# A nanobody against bacterial lactoylglutathione lyase

The target was a bacterial lactoylglutathione lyase, of the enzyme family that helps detoxify methylglyoxal. Its site consisted mainly of strands rich in aromatic residues, bordered by a helix and loops.

Target sequence: MKLGYIVIYVEDVPQVINFYKSAFGFETRFIYEQQGNIDYGELETGDTVLAFASHQLGEMNLQGKYEKVSAKGNPFGYELAFVSDDVNAAYQKAIEAGAISVSEPTEKPWGQTVAYVRAQEGTLIEICNPIPK

Starting nanobody: EVQLLESGGGEVQPGGSLRLSCAASGFDIDRYTMSWYRQAPGKQREWVSHIVGHGFTFYAESVKGRFTISRDNAKNTLYLQMSSLRAEDTAVYYCAREKNEVVDSTEVWGQGTLVTVKP

All structures and outcomes here were model predictions, and none was tested experimentally. Numbering is sequential along each chain and follows no antibody scheme. Every substitution was in the binder, and each mutant was built from and compared with the reference, the best design so far.

## CDR2 and the aromatic strands

V52F was, in summary, a predicted setback. The CDR2 valine had rested against target F30 and Y32, whereas the phenylalanine mutant could not be placed reliably. A rigid ring may have been too bulky between these aromatics, and V52 stayed.

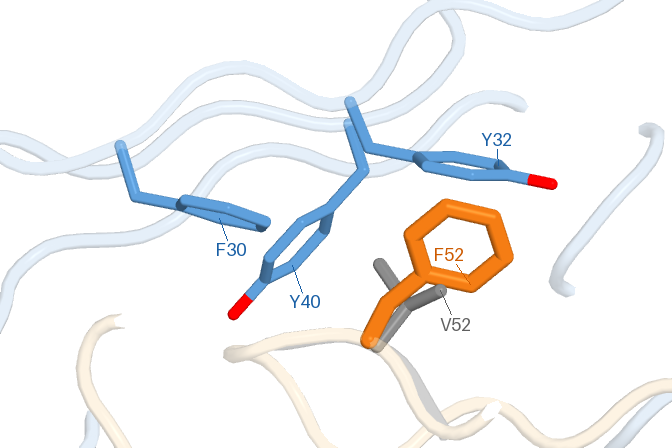
V52F overlaid on the reference pose near target F30, Y32 and Y40, with the old side chain gray, the new one orange and target residues blue. Throughout, dashed lines are the polar contacts of just the one model drawn; the text goes by what most predictions agree on, which may be fewer bonds.

H54P with T57A was expected to improve binding. H54 had contacted target Y5 and V7, with a backbone hydrogen bond to Y40. Proline lay against target Y5 and Y40, and binder G53 gained a backbone hydrogen bond to Y5. A57 grazed target M60, where threonine had made no lasting contact. Proline may have stiffened CDR2 in a useful shape, but neither substitution was tested alone. This mutant became the reference.

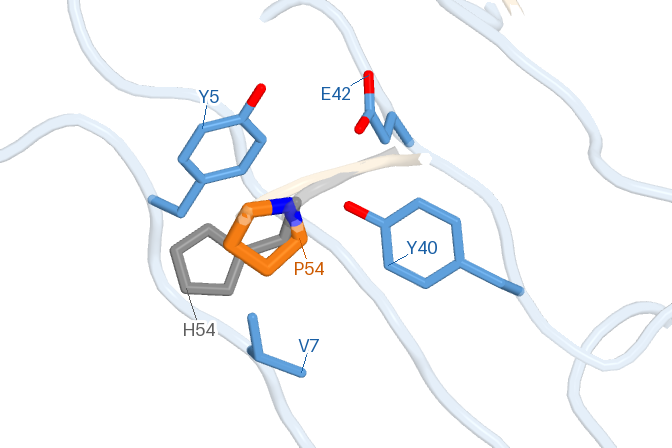
H54P beside target Y5, V7, Y40 and E42.

## CDR1 and the charged edge

The D30Y mutant was modelled to engage the target less strongly than the reference did. Aspartate had formed a salt bridge and a backbone hydrogen bond with target R29; tyrosine made a backbone hydrogen bond to target Y5 instead. Despite new contacts nearby, binder R31 lost its salt bridge to target E44, and binder H50 its hydrogen bond to target Y32. The negative charge probably helped position the loop, and D30 was kept.

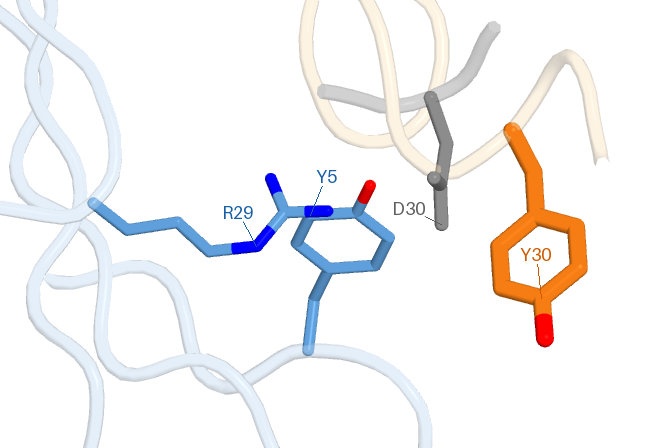
D30Y with target Y5 and R29.

In a word, the prediction for Y32M was worse. The binder's Y32 had only brushed target F30, yet methionine left no dependable pose. So slight a contact did not explain the result, although the ring may have supported the nanobody's own loops. Tyrosine remained.

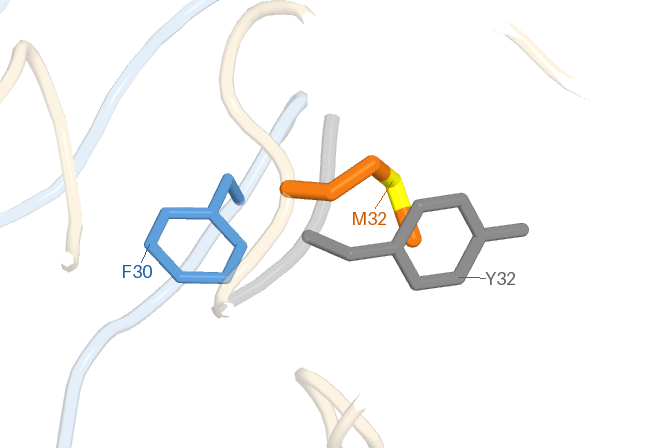
Binder Y32M overlaid on the reference pose beside target F30.

## The flanks of the site

For F58I with V102S, the computed result was weaker binding. I58 reached target Y32, L57 and M60, as phenylalanine had. In CDR3, V102 had leaned on target T28, while serine merely skimmed I31 and E33. Packing shifted elsewhere, and the salt bridge from binder D30 and hydrogen bond from binder H50 disappeared. Reduced nonpolar surface at either position could have been responsible. Both substitutions were dropped.

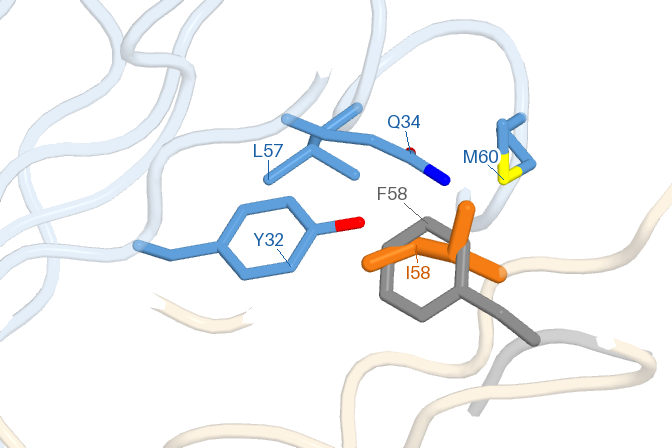
F58I among target Y32, Q34, L57 and M60.

## The tip of CDR2

With G53M and P54F in place, the binder was predicted to hold the target far more loosely. G53 had supplied a backbone hydrogen bond to target Y5, and P54 had met Y5 and Y40; the mutant had no reliable placement. Large side chains may have crowded the turn or changed its shape, and neither was retained.

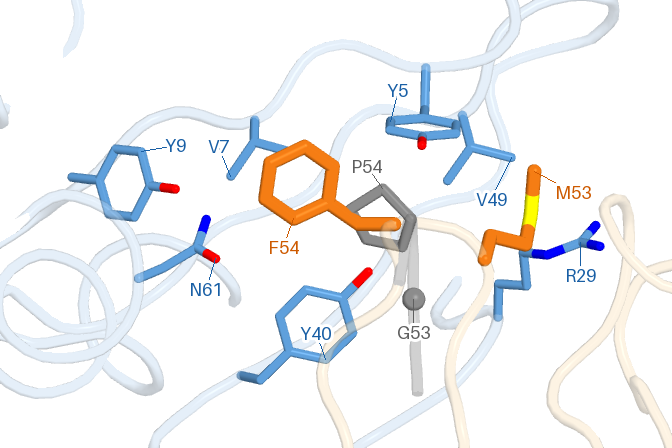
G53M and P54F with target residues including Y5, V7, Y9 and Y40.

P54L amounted to a large predicted setback. Proline's fit against target Y5 and Y40 gave way to an uncertain pose. Since leucine is also nonpolar, this single substitution suggested that proline's compact ring and backbone restraint mattered more than hydrophobicity alone. P54 stayed.

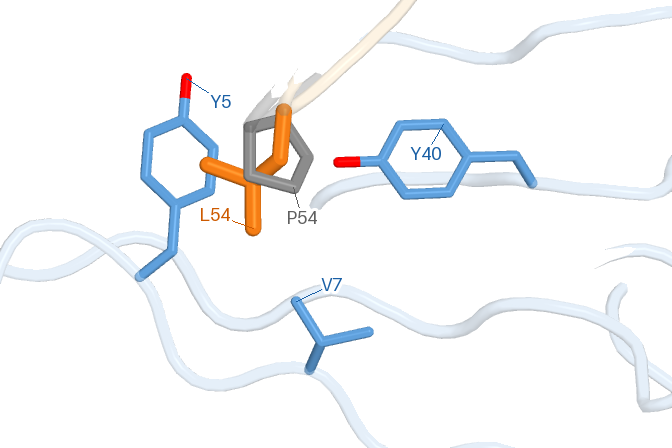
P54L near target Y5, V7 and Y40.

R31I with P54M was expected to weaken binding. Binder R31 had lain against target R29, despite their like charges, and formed a salt bridge with E44. Isoleucine could not supply that bridge, and methionine replaced the proline beside target Y5 and Y40 with a flexible chain. No trustworthy pose emerged, and either change might have contributed. The reference stood.

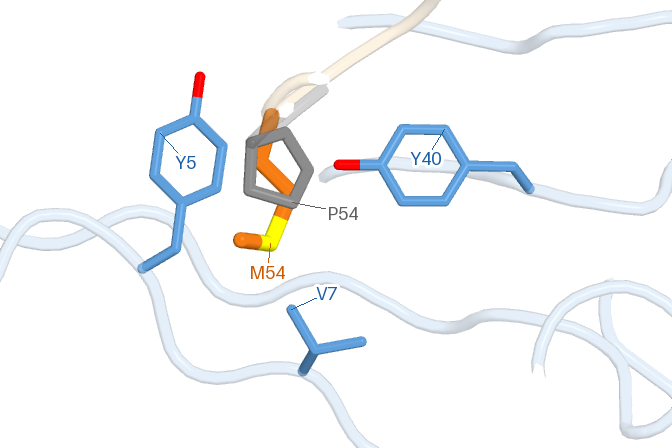
P54M near target Y5, V7 and Y40.

The G53R mutant engaged the target far less strongly than the reference in the prediction. Glycine had made its backbone hydrogen bond to target Y5, but with arginine the complex could not be modelled with confidence. The turn probably had little room for a long, charged side chain, or needed glycine's backbone freedom. G53 was kept.

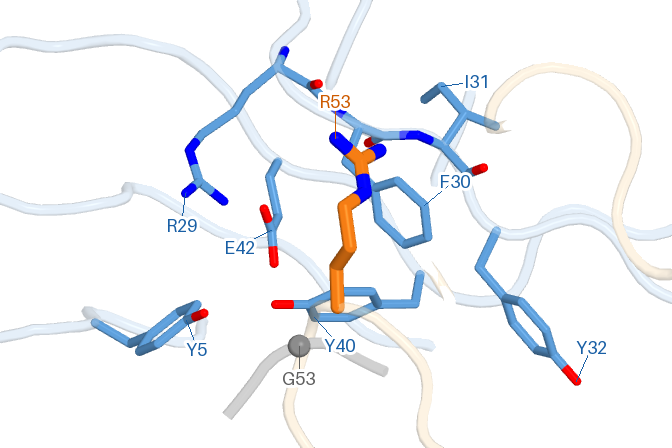
G53R overlaid on the reference pose, with target residues including Y5, F30, Y40 and E42.

## The base of CDR3

Put briefly, the prediction for E107Q was far better. Neither glutamate nor glutamine made lasting contact with the target. Elsewhere, binder P54 gained contact with target V7, binder F56 reached target Y9, and binder G55 formed a backbone hydrogen bond to target N61, while G53 lost its bond to target Y5. Removing a negative charge may have altered CDR3's shape or the overall electrostatics, but the contacts gave no direct explanation. This mutant became the reference.

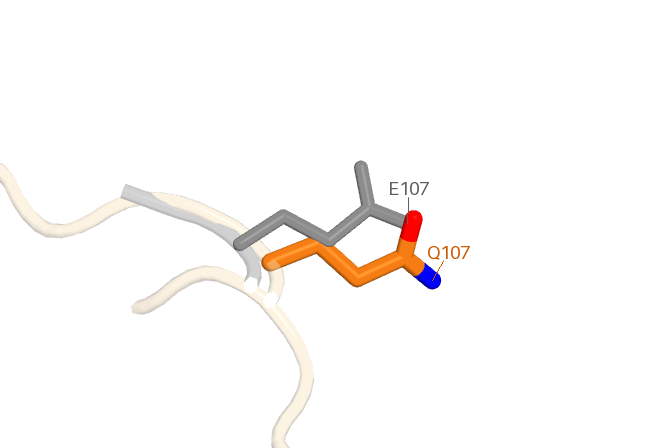
E107Q, with no target residue close enough to be drawn.

## CDR2 between the strands and the helix

Computation gave much weaker binding for H50M with G55Q. Methionine still touched target Y32 but lacked histidine's hydrogen bond to it, while Q55 preserved the backbone bond to target N61. Binder V52 gained target Y40, but P54 lost target V7 and F58 lost target Y32. The missing hydrogen bond and the loss of a flexible glycine were both plausible causes. Neither substitution was carried forward.

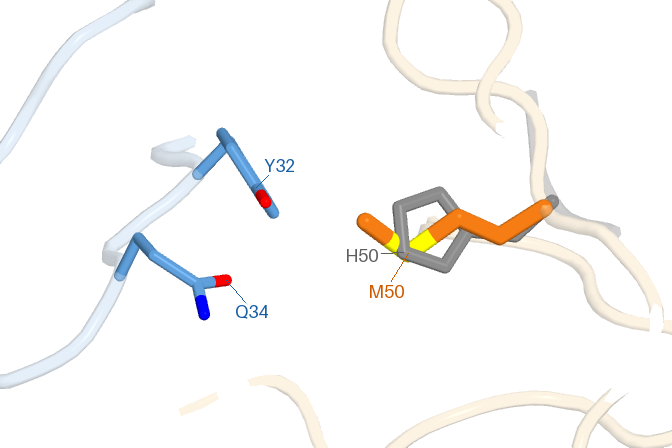
H50M beside target Y32 and Q34.

Once Y32L and F56Y were introduced, the binder was expected to bind far more loosely. Binder Y32 had only grazed target F30, whereas F56 had nestled among target Y9, Y40, A53, L57, M60 and N61. The mutant's pose was unresolved. An added hydroxyl may have suited that largely nonpolar pocket poorly, but replacing binder Y32 had already been unfavorable alone, so F56Y could not be singled out. Both original residues stayed.

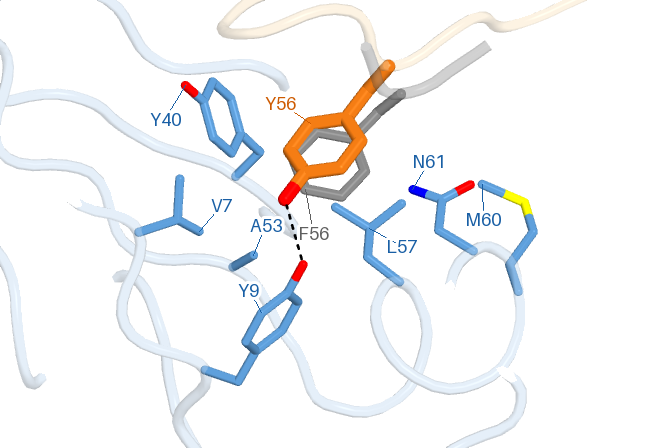
F56Y among target V7, Y9, Y40, A53, L57, M60 and N61.

The summary for V52I was a predicted improvement. Isoleucine kept valine's contacts with target F30 and Y32 and extended to Y40, although binder G55 lost its bond to target N61 and F56 its contact with target M60. One extra carbon apparently filled space among the rings without the crowding inferred for phenylalanine. This mutant became the reference.

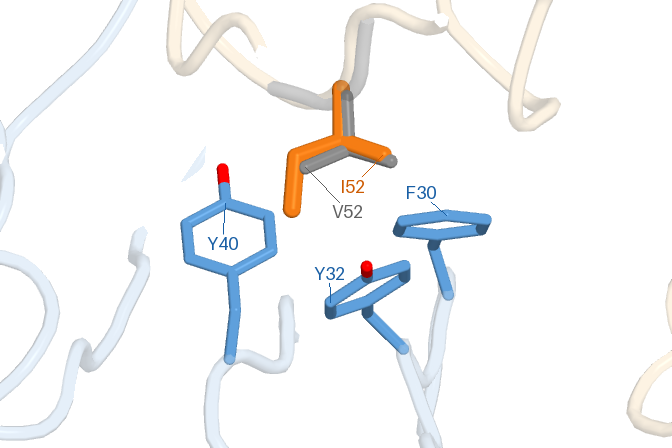
V52I with target F30, Y32 and Y40.

## CDR1 and CDR2 across the site

R31Q with F58M was expected to weaken binding. Glutamine stayed against target R29 and removed the like-charge pairing, but gave up the salt bridge to target E44. M58 kept target Y32 and M60, yet both it and binder F56 lost target L57. The lost bridge, reduced helix contact or both may have outweighed any relief of repulsion. The reference was unchanged.

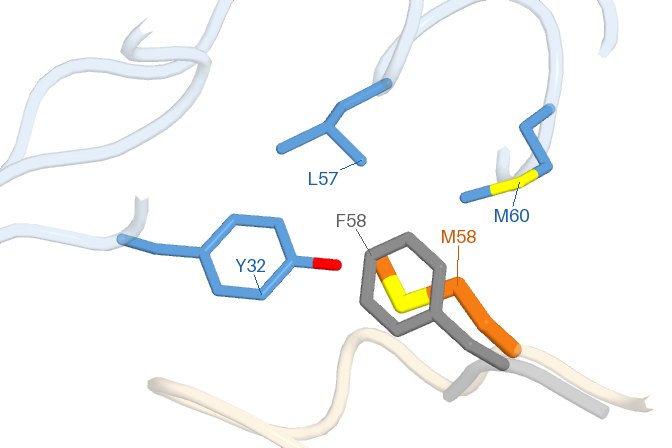
F58M beside target Y32, L57 and M60.

The mutant carrying T33Q and G53N was modelled to engage the target less strongly than the reference. Both original residues had made only glancing contacts. Q33 now rested on target Y32, and N53 lay against target Y5 and Y40, with hydrogen bonds to Y5 and E42 and a backbone bond to Y40. These gains did not explain the outcome; burying polar groups or straining the turn may have cost more than the bonds returned. The pair was discarded.

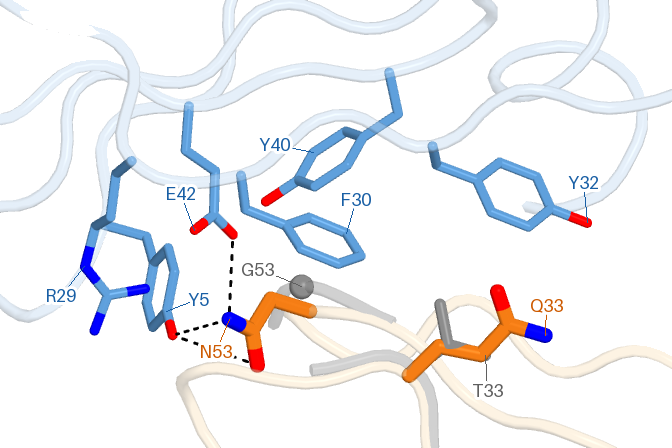
T33Q and G53N with target Y5, R29, F30, Y32, Y40 and E42.

In short, G55R with F56L was predicted to be far worse. Arginine, like glycine, scarcely reached target N61. F56 had spanned target V7, Y9, Y40, A53, L57 and N61, whereas leucine retained only Y40 and N61, and binder P54 lost target Y40. Leucine probably underfilled the pocket, though replacing glycine may also have distorted the turn. Neither was kept.

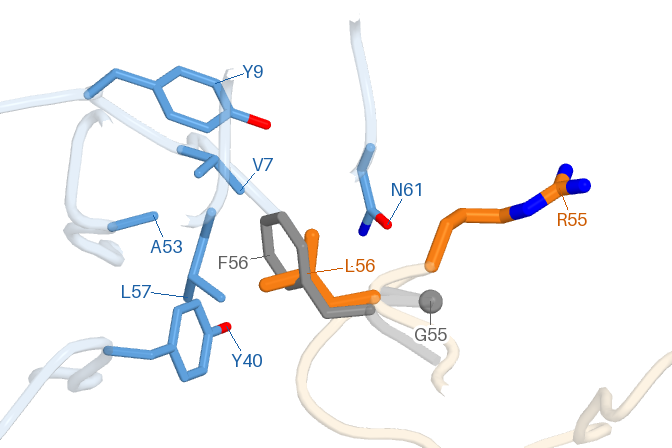
G55R and F56L with target V7, Y9, Y40, A53, L57 and N61.

## The whole interface

The best design overall carried V52I, H54P, T57A and E107Q. Its predicted binding was far better than that of the starting nanobody, and its interface was modelled with confidence.

Final nanobody: EVQLLESGGGEVQPGGSLRLSCAASGFDIDRYTMSWYRQAPGKQREWVSHIIGPGFAFYAESVKGRFTISRDNAKNTLYLQMSSLRAEDTAVYYCAREKNEVVDSTQVWGQGTLVTVKP

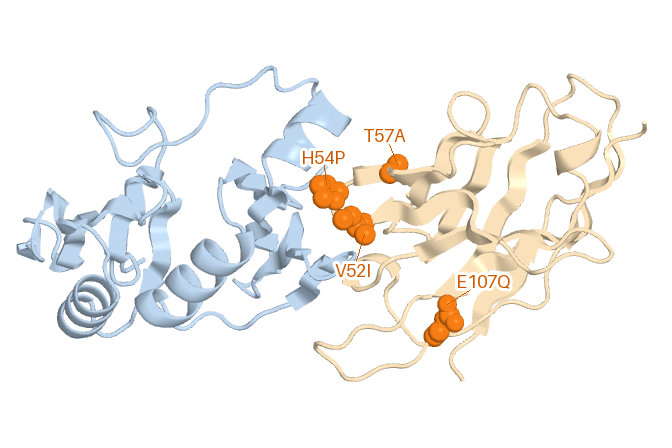
The final complex, with the target pale blue, the binder pale orange and side chains that differ from the start as orange spheres.

The predictions favored an interface carried mainly by CDR2. That meant a medium-sized branched side chain at binder position 52 against target F30, Y32 and Y40, a compact glycine-proline-glycine turn at 53 to 55, and phenylalanines at 56 and 58 spanning strands and helix. Around this core, they favored binder D30 paired with target R29, R31 with target E44, H50 with target Y32, and nonpolar V102 beside target T28, F30 and I31. Support for binder positions 31, 50, 55, 56, 58 and 102 came only from paired substitutions and was less certain.

The predictions also favored tyrosine at binder position 32 and neutral glutamine at 107, despite little or no direct contact. They argued against an aromatic ring at 52, bulky side chains in the CDR2 turn, and giving up the salt bridges at the edge of the site.